# Mutating a nanobody against a Gordonia CHAP domain-containing protein

Target, a CHAP domain-containing protein from Gordonia: MQRARVVDVVREQYEHNPAGTTYSQGVTEPRCADFVSWTMREAGVPLRNPNSGSWRIPGVATLTDHLRDVGRLRPATYRPTPGDIVLYDKPSPMGQHTNVVVAVAGDEITTVGGNERDGVTLRTYRQGSDPGIIGYGVLVD

Starting nanobody, numbered sequentially along the chain: QVQLVESGGGLVQAEGSLRLSCLVSGDIFSTYTLGWYRQAPGKQREFVARIDIYGGTDYADSVRGRFTISKDNSKKTLYLQMGSLQPEDTAVYYCRLAGFESYWGQGTQVTVSS

Structure prediction before any mutation:
């Protein structure tokens, strides 16, 4: 049920709040990791920032390192499920980024993320088509 | 209600060309990822081409360089321009909208004779 709640929160944001500044406490340069932190808190499973103890982990690098340190980072060959997150870096066309997996069909995954082009957007692509995927975060069981 | 209607299929000789169209009713045309898939008799349905909301495209290796996917947001229409057609391209071609859910058309037959 926690994974379904995460996906429901993301769907609500996709449908209602396209502007990314919602997740950055109103600053004009929202970050994709803020969308992830906010989503997890709204789903009732907040992250814990290793530096501050807060629910908010605003940096992709910090989030990636944290997930690695707590054993929640899976390699790029892992098959994600809805509610997992994707972590990107160069040479991905996404750059340094993170978003939420909302659907999986075979090797195709659908993601929704904040700070994507002007808000909250959805993409579907083949898992192996992006060489910049670092791996996947398993945020809930 | 989302409906997808393919057209433009038919019989064509090898090395010929066809242009498939998929007319979409529904607001998600501009916000979902759009694609073409195909299924030959006795085979599993396979990916052909995809175009995302940013206009980025991806192709199966078997069609890269011969097929071109495009879309017209104002007409809510997805296209597949197929060139240099070979008998192996014979299949039912399906359009798809991919997002939280997938929506599929009913398919259009493409038959390439030798």
């Amino acid at each position: 049920m926690q994974r379904a709640r995460v996906v429901d929160v993301v769907r609500e944001q996709y449908e209602h709040n396209p502007a990314g500044t919602t997740y950055s406490q109103g600053v004009t340069e929202p970050r994709c990791a803020d969308f992830v932190s906010w989503t997890m808190r709204e789903a009732g499973v907040p992250l814990r920032n290793p530096n501050s103890g807060s629910w908010r982990i605003p940096g992709v690098a910090t989030l990636t390192d944290h997930l690695r340190d707590v054993g929640r980072l899976r390699p790029a060959t892992y098959r994600p499920t809805p509610g997992d997150i994707v972590l990107y870096d160069k040479p991905s066309p996404m750059g340094q980024h993170t978003n939420v997996v909302v659907a999986v069909a075979g090797d195709e995954i659908t993601t929704v993320g904040g700070n994507e082009r002007d808000g909250v957007t959805l993409r579907t692509y083949r898992q192996g088509s992006d060489p910049g995927i670092i791996g996947y975060g398993v945020l809930v069981d | 209600q989302v409906q997808l209607v393919e057209s433009g299929g038919g019989l064509v000789q090898a090395e010929g060309s066809l242009r498939l169209s998929c007319l979409v009713s529904g607001d998600i045309f501009s916000t979902y990822t759009l694609g073409w898939y195909r299924q030959a008799p006795g085979k599993q349905r396979e990916f052909v081409a995809r175009i995302d909301i940013y206009g980025g495209t991806d192709y199966a290796d078997s069609v890269r360089g011969r097929f071109t996917i495009s879309k017209d947001n104002s007409k809510k229409t997805l296209y597949l321009q197929m060139g240099s057609l070979q008998p192996e391209d014979t299949a039912v071609y399906y359009c798809r909208l991919a997002g939280f859910e997938s929506y599929w058309g009913q398919g259009t037959q493409v038959t390439v004779s030798s």

All structures and binding outcomes here are computed predictions, and none has been measured.

## Variant 1: R96K and G99R

The starting nanobody, our first template, receives R96K and G99R in CDR3. The predicted effect is strongly negative. In the template, R96 forms a salt bridge with target E108, and G99 grazes target A103, T110, L122 and T124. The variant has no reliable predicted placement. Lysine preserves the charge at 96, whereas arginine adds considerable bulk at 99, so crowding is plausible, though either mutation could be responsible.

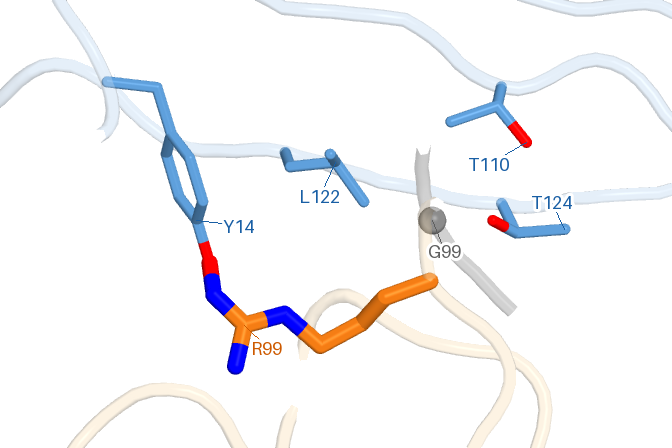
G99R, with the old residue in gray, the new side chain in orange, and target Y14, T110, L122 and T124 in blue. The close-ups each come from a single predicted structure, whose polar contacts are dashed; only those that persist from model to model count as bonds in the text.

## Variant 2: R50G, Y54V and G99Y

With R50G and Y54V in CDR2 and G99Y in CDR3, the nanobody underperforms badly in silico. Template R50 pairs with target E108 and lies against target Y125. Template Y54 rests on target R117 and R123 and hydrogen-bonds to target T121. The mutations remove both side chains and enlarge position 99, but the resulting complex is too uncertain to show which matters most.

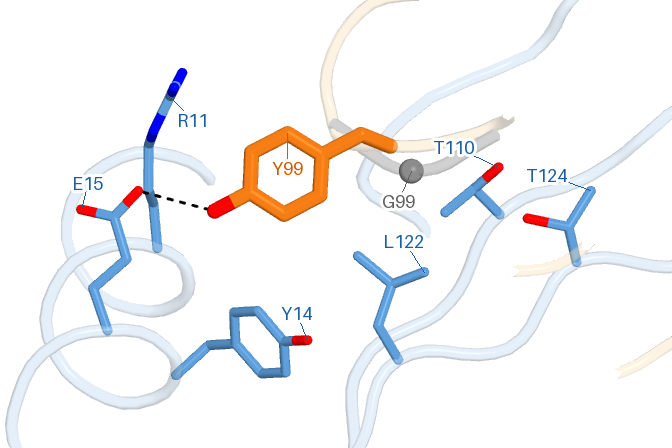
G99Y among target R11, Y14, E15, T110, L122 and T124.

## Variant 3: T31V, R50E and D58E

Combining T31V in CDR1 with R50E and D58E in CDR2 has a large negative predicted effect, and no dependable pose emerges. Valine lacks the hydroxyl that T31 offers target Y14. R50E turns attraction to target E108 into likely repulsion, while D58E lengthens the partner of target R126. The charge reversal is a reasonable suspect, but it is not isolated.

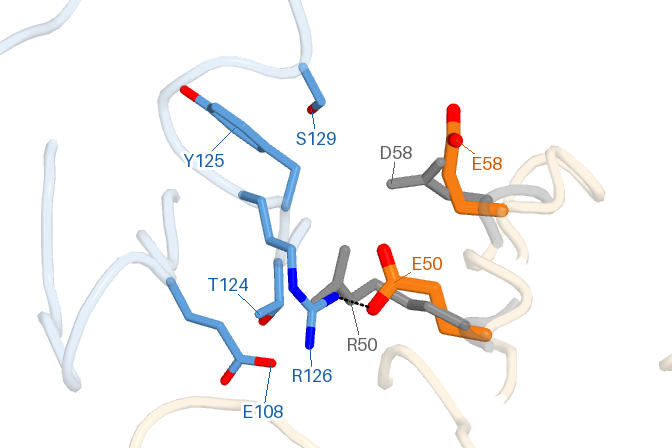
R50E and D58E with target E108, T124, Y125 and R126.

## Variant 4: Y32L and Y54S

Y32L in CDR1 and Y54S in CDR2 together underperform the template in silico. Leucine keeps Y32's contact with target L122 but loses target Y14. Serine hydrogen-bonds to target R117 but gives up Y54's packing and its bond to target T121. Elsewhere, binder Y37 stops packing against target E108, and binder A98 loses a backbone hydrogen bond to target T124. The smaller side chains seem to loosen the fit.

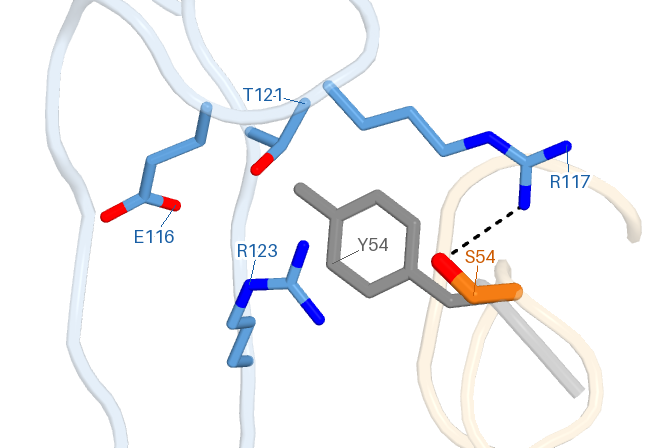
Y54S beside target E116, R117, T121 and R123.

## Variant 5: D58A and F100E

The predicted effect of D58A in CDR2 with F100E in CDR3 is sharply negative. Template F100 occupies a largely hydrophobic pocket formed by target V7, V10, R11, Y14, V102, V112 and L122. Burying a carboxylate there should be costly, because it must shed its surrounding water. D58A also removes the salt bridge to target R126, and the variant cannot be placed with confidence.

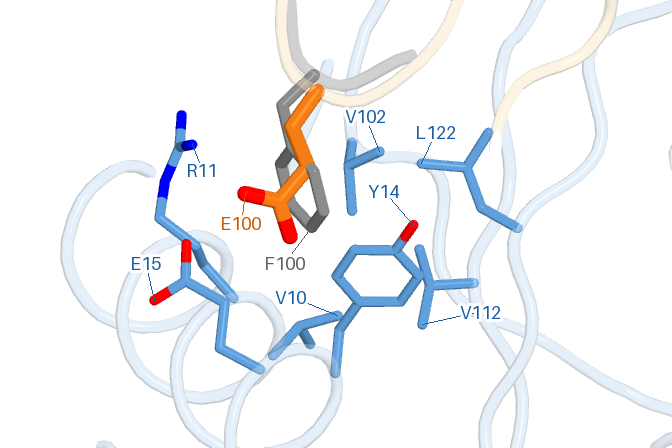
F100E laid onto the template's pose, near target V10, R11, Y14, V102, V112 and L122.

## Variant 6: F100Q

F100Q alone falls far below the template in silico, leaving no credible bound arrangement. Glutamine is neutral, so the pocket can be upset without introducing a charge. A flexible, polar amide is probably a poor substitute for a ring that fills the space between the target's valines and leucine.

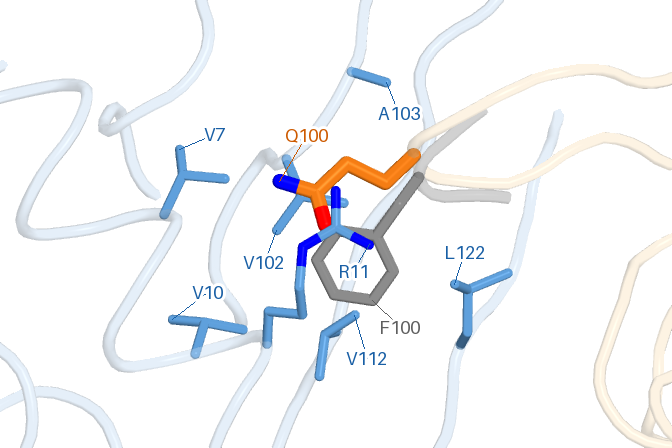
F100Q laid onto the template's pose, near target V7, V10, V102, V112 and L122.

## Variant 7: G99E

Next door in CDR3, G99E has a strongly negative predicted effect. Glycine lies close to the target strands carrying T110, L122 and T124, whereas the glutamate variant finds no convincing position. There may be no room for a side chain, the charge may be unwelcome, or the loop may need glycine's backbone flexibility.

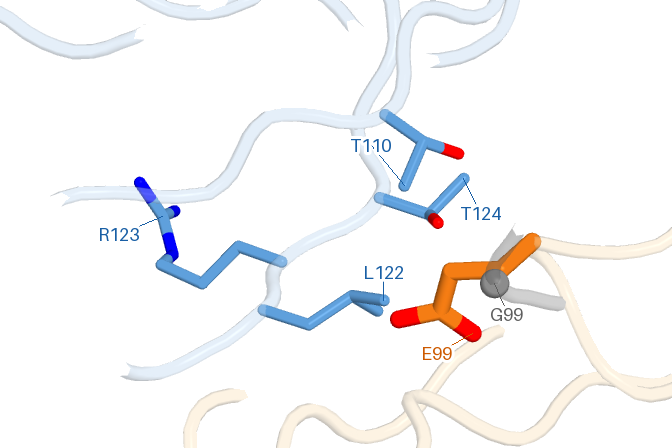
G99E laid onto the template's pose, with target T110, L122, R123 and T124.

## Variant 8: R50F, Y54R and F100Q

This variant joins R50F and Y54R in CDR2 to F100Q, and it underperforms severely in silico. Its pose is unresolved. R50F removes a salt bridge to target E108, and Y54R brings positive charge toward target R117 and R123. Both look unfavorable, but F100Q already causes a large drop alone.

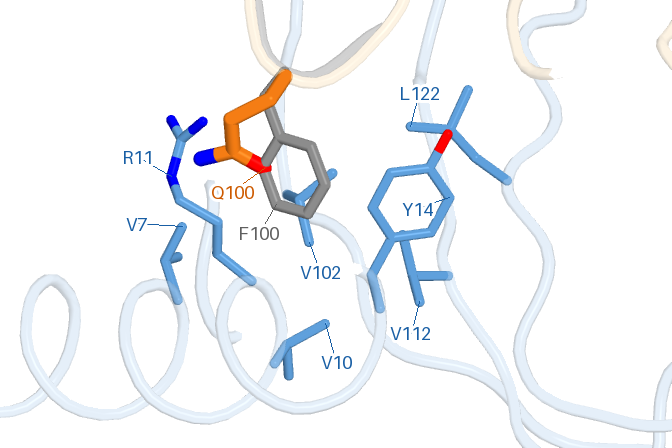
F100Q overlaid on the template's pose, among target V7, V10, R11, Y14, V102, V112 and L122.

## Variant 9: D52N

The predicted effect of D52N in CDR2 is about neutral, so the starting nanobody remains the template. Aspartate forms a salt bridge with target R123, while asparagine makes no lasting contact. Binder A98 also loses its backbone bond to target T124. The salt bridge appears dispensable, perhaps because water competes well for these charges.

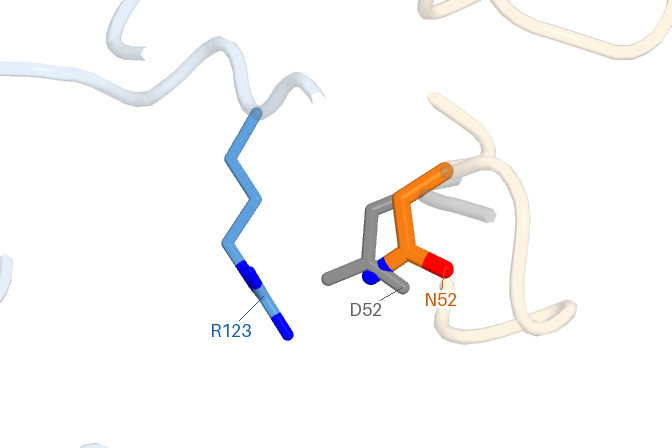
D52N beside target R123.

## Variant 10: T31I and I53T

T31I in CDR1 and I53T in CDR2 together outperform the template in silico. Isoleucine 31 gives up a side-chain hydrogen bond to target Y14, keeps the backbone one, and settles against target Y14 and E15. Position 53 stops packing against target T121 and only brushes target Y14 and L122.

Around target T124, binder T33 gains a hydrogen bond and R50 gains packing, while A98 loses both kinds of contact. The added nonpolar surface at 31 may help, although this pair cannot establish that. Both mutations enter the template.

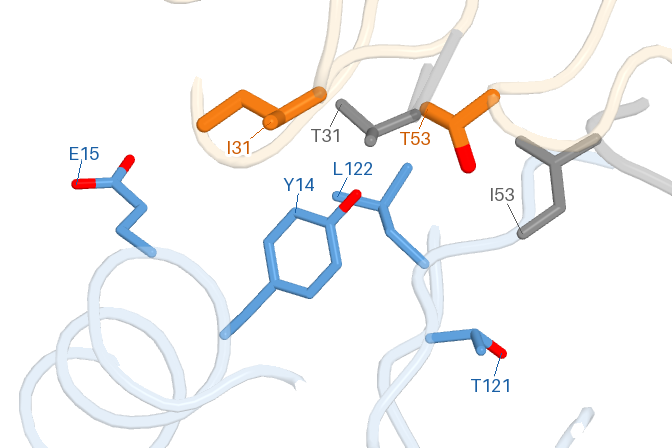
T31I and I53T with target Y14, E15, T121 and L122.

## Variant 11: A98I

For A98I in CDR3, the predicted effect is positive. Alanine scarcely reaches target L122 and T124 in this template, whereas isoleucine sits against T124. The larger, branched side chain probably fills a gap over that strand. A98I is carried forward.

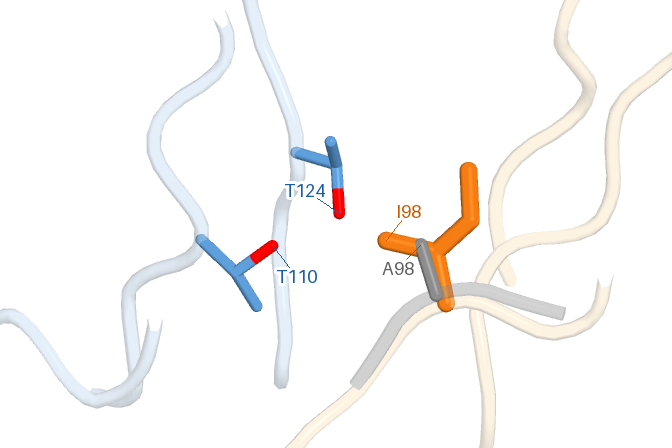
A98I next to target T110 and T124.

## Variant 12: R50V and T53M

Two CDR2 mutations, R50V and T53M, put the variant far behind the template in silico. Valine loses R50's salt bridge to target E108 and its contact with target T124. Binder M53 and Y32 now lean on target Y14, but I31 no longer does, and T33 loses its hold on target T124. The new packing apparently cannot repay these losses, though each mutation's share is unknown.

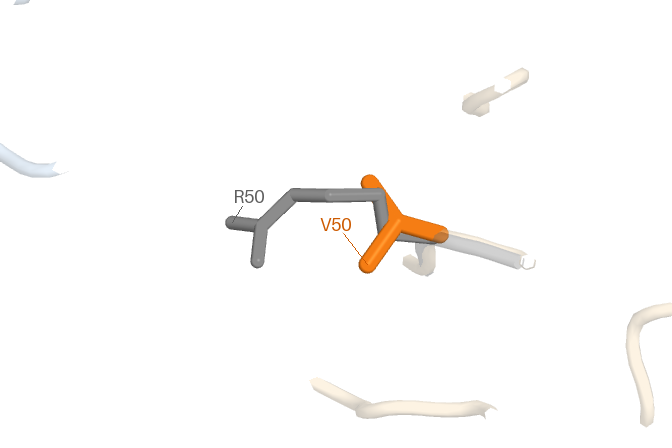
R50V, with the template laid onto the variant's pose and no target residue close enough to draw.

## Variant 13: E101Y

E101Y in CDR3 has a large negative predicted effect. Glutamate's salt bridge with target R11 becomes a hydrogen bond from tyrosine. Target E15 also loses its packing with binder I31 and its hydrogen bond with binder Y32. Because target R11 lines the pocket for binder F100, the charge pair may help seat this whole side of the interface.

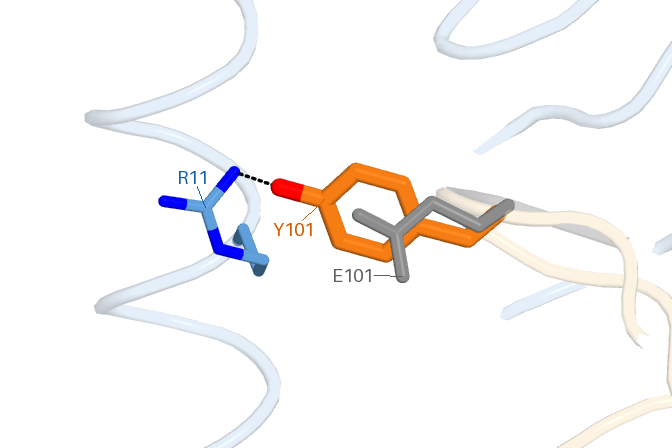
E101Y beside target R11.

## Variant 14: Y54W, G99I and F100A

With Y54W in CDR2 and G99I and F100A in CDR3, the design underperforms heavily in silico and has no trustworthy pose. Alanine is nonpolar but would leave most of phenylalanine's pocket empty. Isoleucine adds bulk near target T110, and tryptophan enlarges the ring beside target R117. Their separate effects cannot be told apart.

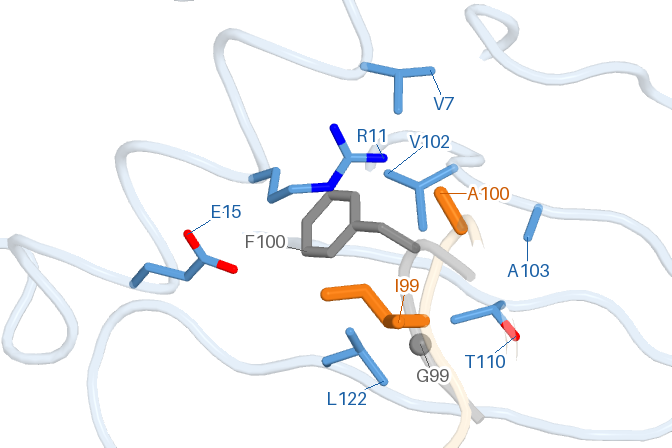
F100A and G99I with target V7, R11, V102, A103, T110 and L122.

## Variant 15: Y32F, Y54F and Y103M

Y32F, Y54F and Y103M replace a tyrosine in each CDR, and the predicted effect is strongly negative. Y32F removes the hydroxyl that bonds to target E15. Y54F retains a ring to offer target R117, and template Y103 only skims target R11. The variant cannot be placed reliably, and the old contacts do not fully explain so large a drop.

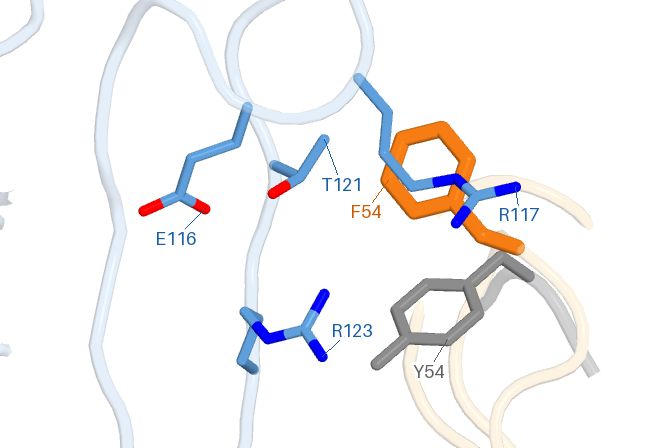
Y54F near target E116, R117, T121 and R123.

## Variant 16: I31T

Restoring the original CDR1 residue with I31T underperforms in silico. Threonine keeps the backbone bond and packing with target Y14 but loses target E15, whose hydrogen bond with binder Y32 also disappears. This single reversal supports a contribution from isoleucine in variant 10, plausibly by steadying CDR1 against the target helix.

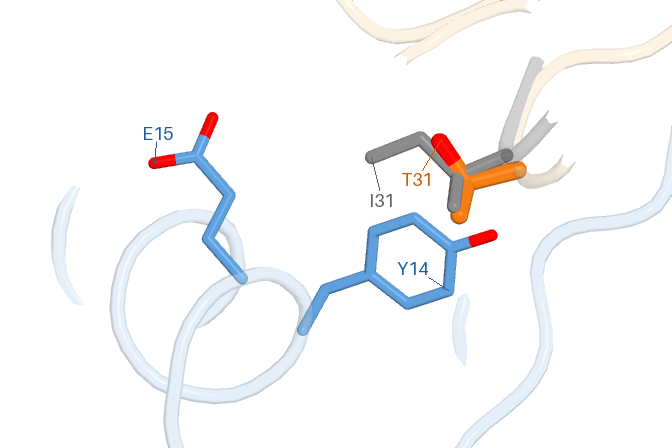
I31T beside target Y14 and E15.

## Variant 17: T33N, G99M and F100Q

The predicted effect of T33N in CDR1 with G99M and F100Q in CDR3 is deeply negative, and the binding mode is undefined. T33N replaces a residue that both touches and hydrogen-bonds to target T124, while G99M may crowd the target strands. F100Q could account for the drop by itself, so we learn little about position 33.

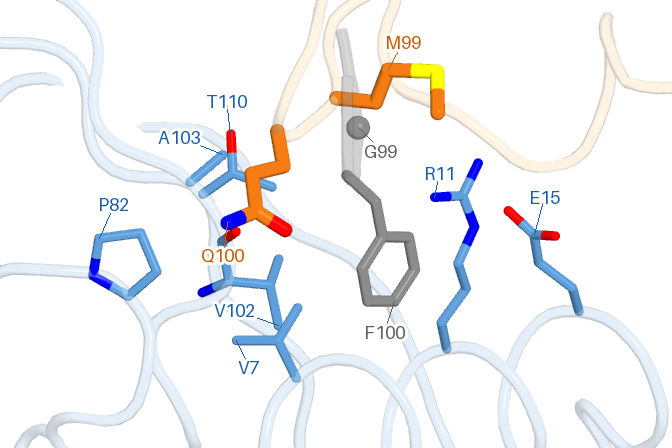
F100Q and G99M laid onto the template's pose, near target V7, R11, V102, A103 and T110.

## Variant 18: I28L, D58A and Y103W

I28L in CDR1, D58A in CDR2 and Y103W in CDR3 together outperform the template in silico, and all are kept. Position 28 gains a glancing contact with target E15, position 103 loses one with target R11, and position 58 has no steady partner before or after. These contacts do not explain the gain, and no single mutation can take the credit.

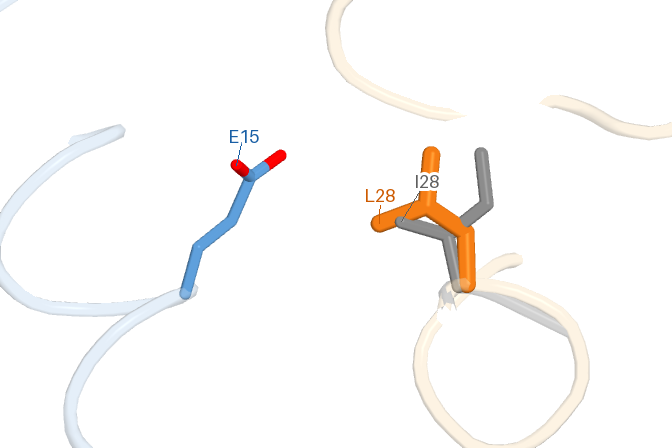
I28L near target E15.

## The final design

Variant 18 is the best design, far outperforming the start in silico with a confidently predicted interface. It carries I28L, T31I, I53T, D58A, A98I and Y103W.

Final sequence: QVQLVESGGGLVQAEGSLRLSCLVSGDLFSIYTLGWYRQAPGKQREFVARIDTYGGTAYADSVRGRFTISKDNSKKTLYLQMGSLQPEDTAVYYCRLIGFESWWGQGTQVTVSS

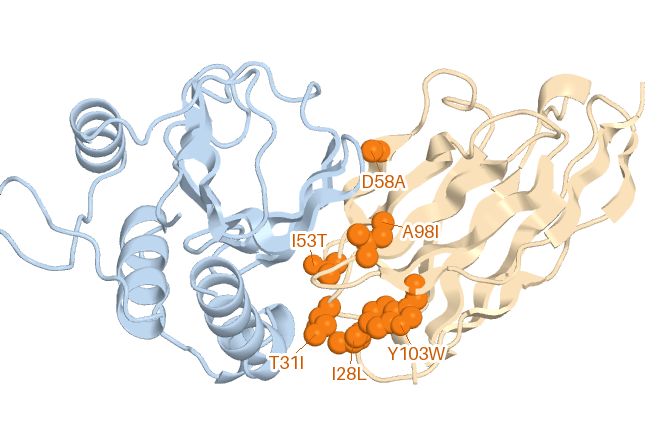
The final complex, with the target in pale blue, the binder in pale orange, and side chains that differ from the start as orange spheres.

## What this target wants from a binder

The predictions favor phenylalanine at binder position 100, filling the hydrophobic pocket between the target's helix and strands. They favor glycine before it and glutamate after it, paired with target R11. Isoleucine suits both position 31, against target Y14 and E15, and position 98, against target T124.

The best model also keeps a polar network: binder R50, R96 and framework Y37 meet target E108, Y32 bonds to target E15, and T33 bonds to target T124. Binder Y54 lays its ring against target R117 and T121. None of these is mutated alone, so their individual importance is less certain. The acids at binder positions 52 and 58 appear dispensable.

The predictions argue against a polar residue at 100 or an uncharged tyrosine at 101. With evidence mostly from combined mutations, they also discourage adding a large side chain at 99, shrinking F100, or replacing the arginines that face target E108.